# Reading an interface through its mutants: a minibinder against a TfoX domain

The surface covered by this binder was a stretch of beta sheet bordered by loops, with a mix of nonpolar and charged side chains. It belonged to a TfoX N-terminal domain-containing protein from Actinomycetes. All structures were modeled and all effects on binding estimated from them, with no experimental test.

Target sequence: MAYDEVLADRAWERLEADGVTAKKMFGAIIFLFQGNTLACIYEEGLMVRVGPEGMDEALAKTGARPYVFRGKEQKSWVVIDEETLDDDVLDFWLRFAMEITAGLPPK

Starting binder: GEEDRWVEFEGTQFSLEEFRIFAQLGVREYLPDFSPAQVDRVVERLKRYFSEHQPVVTVAELLRAMRAIAREVQ

Structure prediction before any mutation:
Amino acid sequence: MAYDEVLADRAWERLEADGVTAKKMFGAIIFLFQGNTLACIYEEGLMVRVGPEGMDEALAKTGARPYVFRGKEQKSWVVIDEETLDDDVLDFWLRFAMEITAGLPPK
Amino acid sequence: GEEDRWVEFEGTQFSLEEFRIFAQLGVREYLPDFSPAQVDRVVERLKRYFSEHQPVVTVAELLRAMRAIAREVQ
């Protein structure tokens, strides 16, 4: 376990007014909107939901890469390098993820 | 419906896609003494267990499965 608590606070500040909830589990902070995971902060940075249709657009952005586990890319999710996450970049990714996640059926 | 398959863990419902991502993190959190290879084996067995039938899983069931797999992997 180790996630950047400052980054987590910055993300929470941007999301709390929108009806997002946060849960600490799996060694990460997970942000949910209407029961659907939009993002998490974990040891490698910020992971955001971009959906299968959003992957190409997301991966064109500097600092974004597919979430990969043991050589397998996970569709719908990208990881954003912490060093690229100034306030404007963080705003962009959280809004991107929120738009995608708000389109999902509530749980 | 069957189309809404997901895993319930600690009061949170995860789609199989979400659960696959977070199971890796959970194994590392709950099995800190395992080597990366042992963690990979646990994750692969959990993924196989849930991917074929996508059942609803309680927290107790998940922890029990992780512990059982961990004993076999040691």

The 74-residue binder met the target through two strands and its first and second helices. Each mutant was made from, and compared with, the current lead, meaning the best design up to that point.

## 1. D40W

The swap D40W, in helix 2, left predicted affinity about level. The aspartate had rested against target R70 and formed a salt bridge with it. Tryptophan could not keep that bridge, but the mutant's placement was too uncertain to show whether anything compensated. The starting design remained the lead.

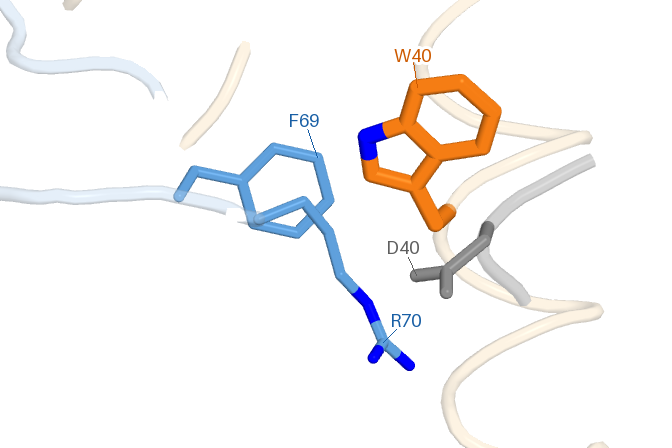
D40W laid onto the earlier pose near target F69 and R70, with the old side chain gray, the new one orange and target residues blue. Only one of the repeated predictions is pictured each time, with dashes for its possible hydrogen bonds; the text follows the consensus of the predictions, so the two can differ.

## 2. R20Q and L62F

With R20Q in helix 1 and L62F in helix 3, predicted affinity rose sharply. R20 had only grazed target Q74, whereas glutamine hydrogen-bonded to target Y67 and lay against F69. L62 had lacked a steady partner, whereas phenylalanine reached target F26. Binder D40 also gained contacts with target F69 and the backbone of R70.

Fuller coverage of these aromatic loop residues probably helped, though neither swap was tested alone. Both were carried forward.

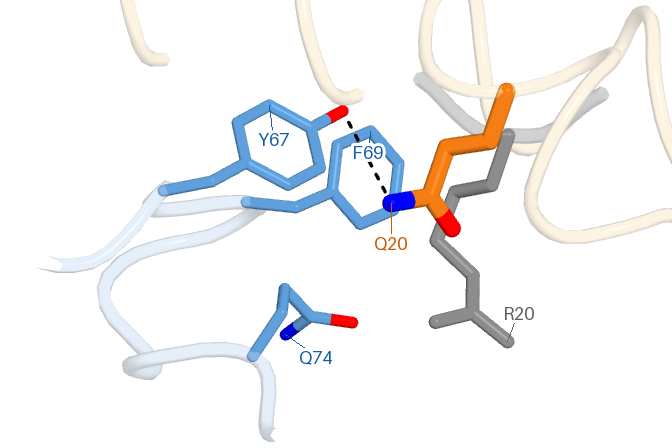
R20Q beside target Y67, F69 and Q74.

## 3. Y30F

Computed binding hardly moved with Y30F, and the swap was not kept. This helix 1 tyrosine had leaned on target F26, which phenylalanine only brushed. Neither the hydroxyl nor the closer contact seemed to matter much.

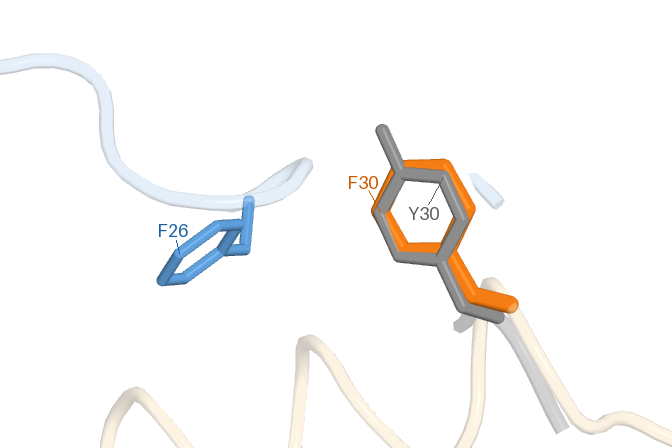
Y30F next to target F26.

## 4. V43M

The helix 2 mutant V43M scored far below the current lead in predicted affinity. Valine had sat against target F69, but methionine scarcely met it, and binder Q20 and Q24 lost contacts with target Y67. The longer side chain may have disturbed the seating of that whole target loop.

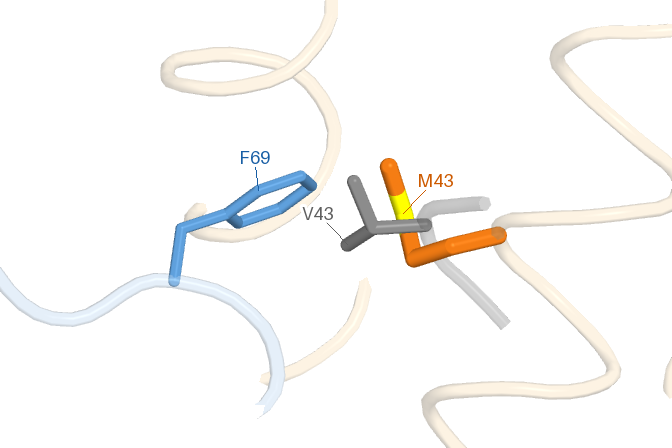
V43M alongside target F69.

## 5. E10W, K47Y and V59Y

Combining E10W, K47Y and V59Y sent computed binding steeply down. Y59, in helix 3, reached target F26, but the rings at loop position 10 and helix 2 position 47 found no steady partners. Meanwhile, binder Q20 and D40 lost their hydrogen bonds to target Y67 and the R70 backbone. The added bulk perhaps unsettled the fit, but no single swap could be blamed.

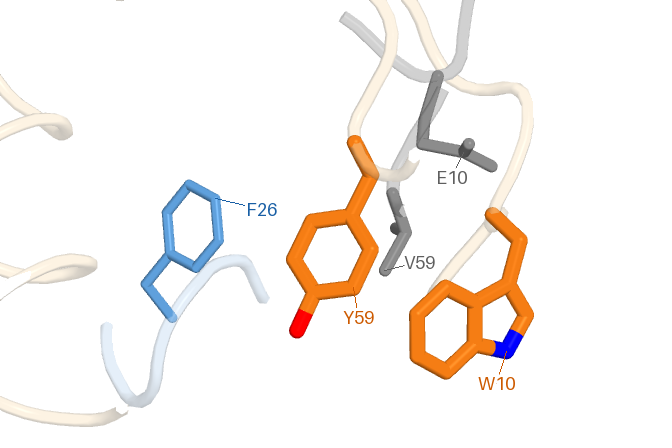
E10W and V59Y with target F26, the old binder laid onto the new pose.

## 6. D40K

Predicted affinity was much lower with D40K. Aspartate had nestled against target F69 and R70 and hydrogen-bonded to the R70 backbone, while lysine kept only the packing with R70. Binder contacts with target Y67 thinned too.

A positive charge beside arginine was a plausible cause. The earlier tryptophan had carried no evident cost, though in another background and an uncertain pose, so losing the acid might not have been the whole explanation.

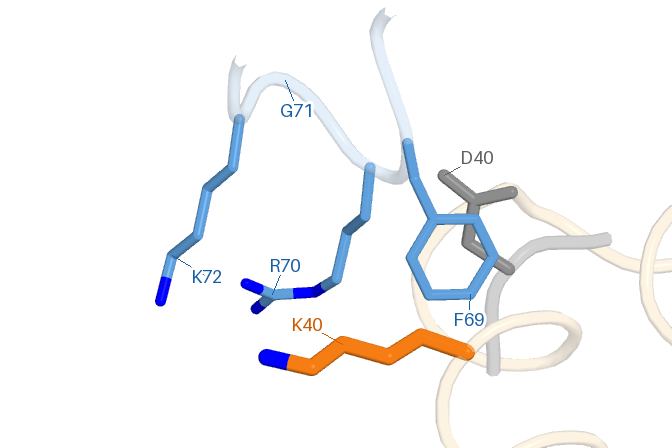
D40K by the target loop containing F69, R70, G71 and K72.

## 7. E44K

Another charge reversal in helix 2, E44K, left predicted affinity essentially unchanged and was not retained. Both side chains lay against target R70, although lysine brought a like charge close to it. This position seemed less sensitive to charge than position 40.

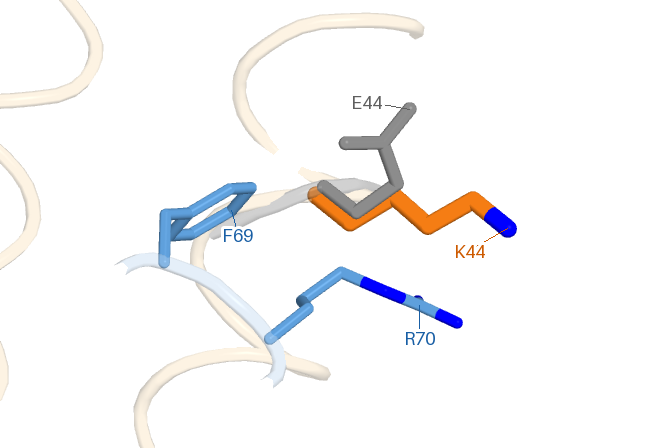
Binder swap E44K near target F69 and R70.

## 8. Q20W, R28F and K47F

Together, Q20W, R28F and K47F caused a large decrease in predicted affinity. W20 settled on target Q74, giving up glutamine's contacts with Y67 and F69. Binder F28 reached target F69 and R70, while binder F47 found no steady partner.

The whole binder shifted, and its strand residues F9 and T12 lost contacts around target K23, M25 and F26. The new contacts apparently failed to repay that displacement.

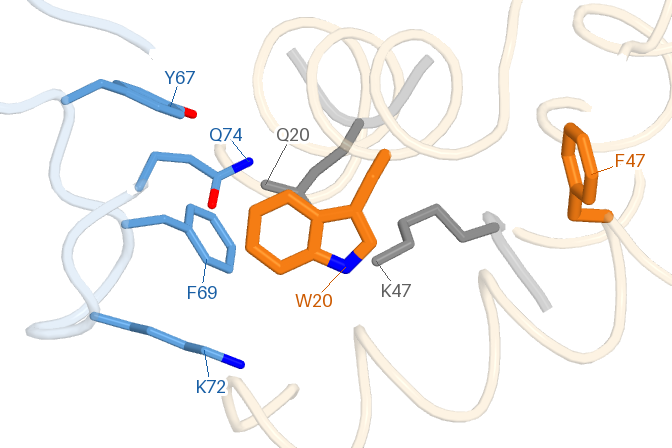
Q20W and K47F with target Y67, F69, K72 and Q74.

## 9. E18M and K47L

Predicted affinity fell a long way with E18M and K47L. From helix 1, E18 had hydrogen-bonded to the side chain and backbone of target T37 and formed salt bridges with R49 and K107. Methionine fitted against target T37, C40 and W77 but could not replace those polar bonds. Since binder position 47 merely skimmed target F69 before and after, the lost glutamate was the likelier cause.

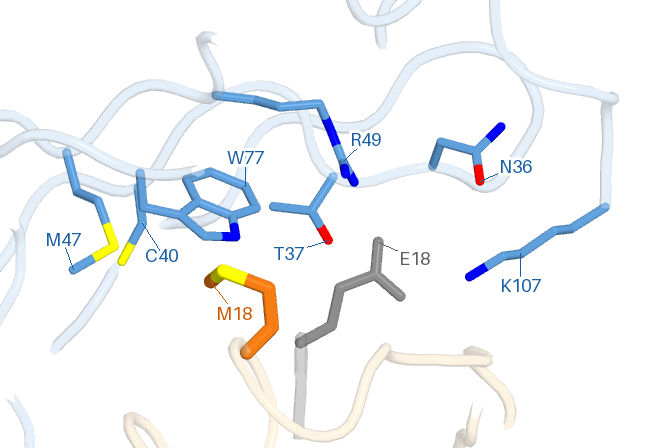
E18M among target T37, C40, R49, W77 and K107.

## 10. F22V

Computed binding went up with F22V, making this mutant the current lead. The helix 1 phenylalanine had pressed on I30 in the target's sheet, whereas valine met loop residue F26. A smaller nonpolar side chain may have let that target loop sit more comfortably against the helix.

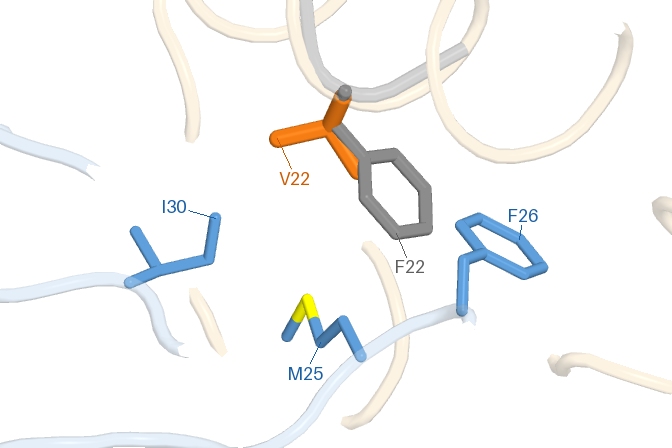
F22V with target M25, F26 and I30.

## 11. E10D

The loop swap E10D made no appreciable difference to predicted affinity and was set aside. Glutamate had hardly touched target K23, while aspartate engaged it through packing, a salt bridge and a backbone hydrogen bond. However, binder T12 lost its hydrogen bond to the same lysine, suggesting a roughly even trade.

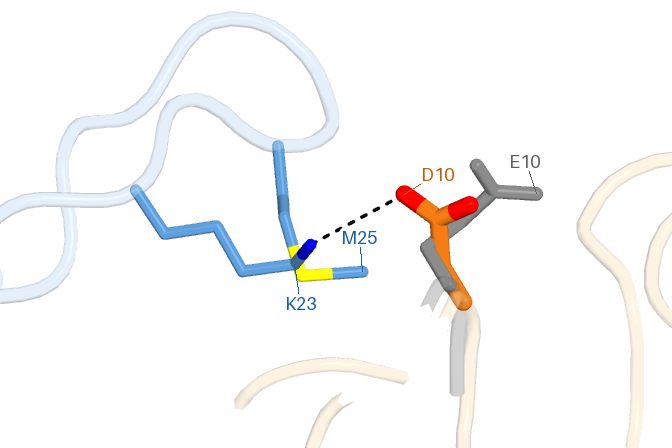
E10D beside target K23 and M25.

## 12. E18S and G26F

The mutant carrying E18S and G26F scored far below the current lead in computed binding. Serine, short and uncharged, barely reached target T37 and R49, and binder Q13 lost its backbone hydrogen bond to target K107. The new phenylalanine in helix 1 met target M25 and F26, but binder F9 and V22 lost touch with the latter. Either the broken polar network or crowding at that loop could have contributed.

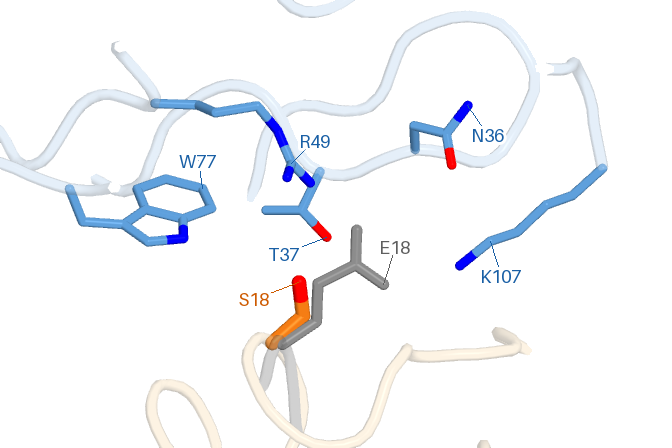
E18S facing target T37, R49, W77 and K107.

## 13. Q24R, R41E and V43A

Predicted affinity increased with Q24R, R41E and V43A, and all three entered the lead. In helix 1, R24 gave up glutamine's hydrogen bond to target Y67 but stretched across both Y67 and F69, as arginine often does with aromatic rings. In helix 2, E41 formed a salt bridge with target R70, where R41 had made no steady contact.

Alanine at 43 kept the contact with target F69, consistent with a snug spot that methionine had overfilled. The credit could not be divided among the swaps.

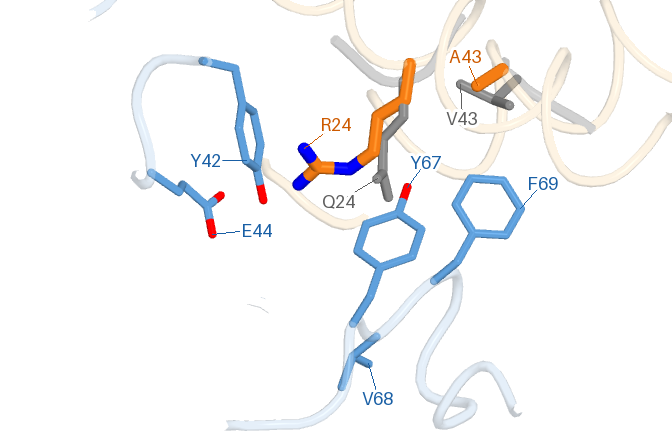
Q24R and V43A near target Y42, Y67, V68 and F69.

## 14. F9G

With F9G, in strand 1, predicted affinity was lower. The ring had covered target M25 and F26, while glycine made a backbone hydrogen bond with target K24 instead. Binder L25 also lost contact with target F26 and A28. New contacts from binder R5 and W6 apparently did not offset the missing nonpolar packing.

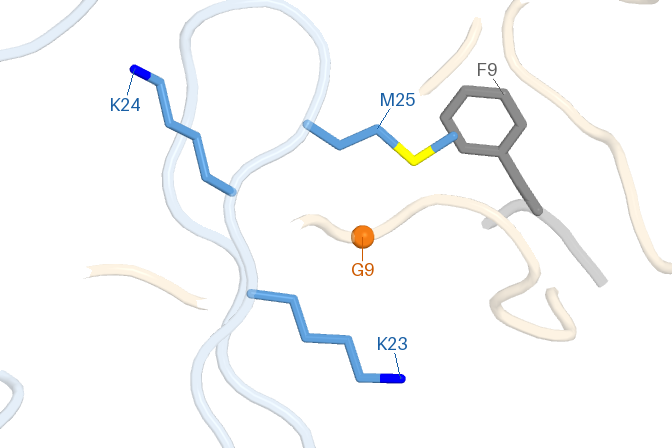
F9G with target K23, K24 and M25, the old binder laid onto the new pose.

## 15. F9Y, E18Y and E29T

Computed binding went down heavily with F9Y, E18Y and E29T. Y9 preserved the packing with target M25 and F26, and T29 hydrogen-bonded to the backbone of that F26. Y18 lay on target I30, T37 and W77 without glutamate's hydrogen bonds or salt bridges. Suspicion again fell on position 18, although it had never been changed alone.

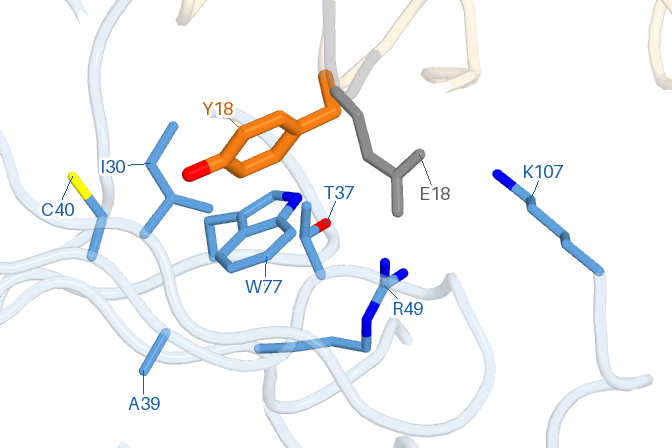
E18Y amid target I30, T37, R49, W77 and K107.

## 16. V22L and E29Q

Predicted affinity held steady with V22L and E29Q, so the lead stayed. Leucine touched target M25 and F26 as valine had. Glutamine remained against target F26 and added a hydrogen bond to the G27 backbone, while binder L25 slipped off F26. These conservative swaps appeared to be tolerated together.

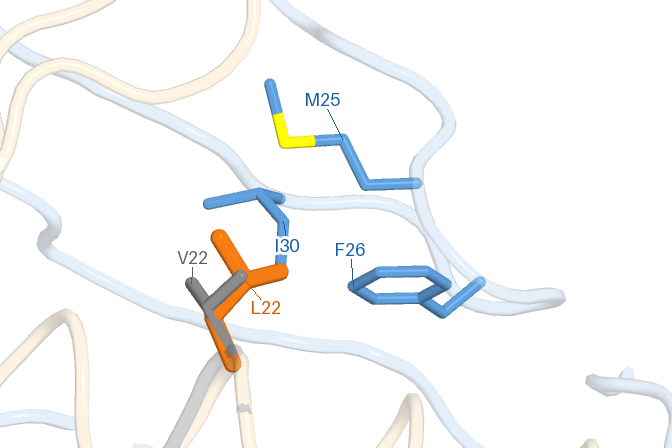
V22L beside target M25, F26 and I30.

## What this target wanted from a binder

Mutant 13 was the best design overall. It carried R20Q, F22V, Q24R, R41E, V43A and L62F, and its predicted affinity stood far above that of the start, with a confidently modeled interface.

Final binder: GEEDRWVEFEGTQFSLEEFQIVARLGVREYLPDFSPAQVDEVAERLKRYFSEHQPVVTVAEFLRAMRAIAREVQ

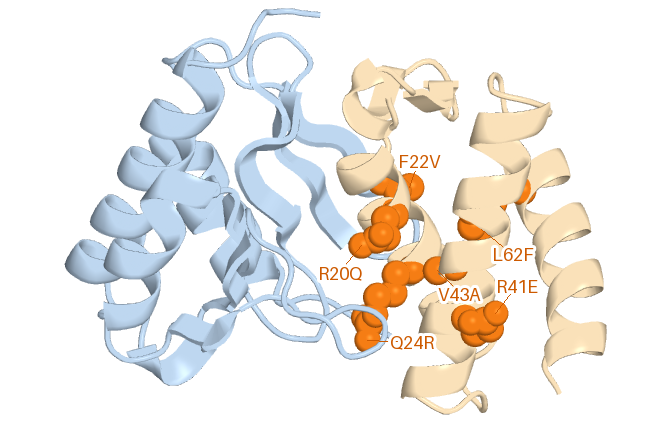
The final complex, with the target pale blue, the binder pale orange and side chains that differ from the start as orange spheres.

The predictions favored glutamate at binder position 18, bonded to target T37, R49 and K107, with binder E17 also pairing with R49. Beside this polar center, binder I21 supplied nonpolar packing against target M47, Y67 and W77.

Around target M25 and F26, they favored a nonpolar surround: rings at binder positions 9, 14 and 62, leucine at 25, and a modest aliphatic residue at 22. Along the target loop from Y67 to R70, the preferred combination was Q20 and R24 against the rings, a small residue at 43, and acids at 40 and 41 facing the arginine. Binder positions 10, 30 and 44 each tolerated a single swap with little effect.

The models argued against replacing E18, removing the ring at 9, or placing lysine at 40 or methionine at 43. Adding several aromatics at once also lowered predicted affinity, with new contacts appearing as established ones were lost.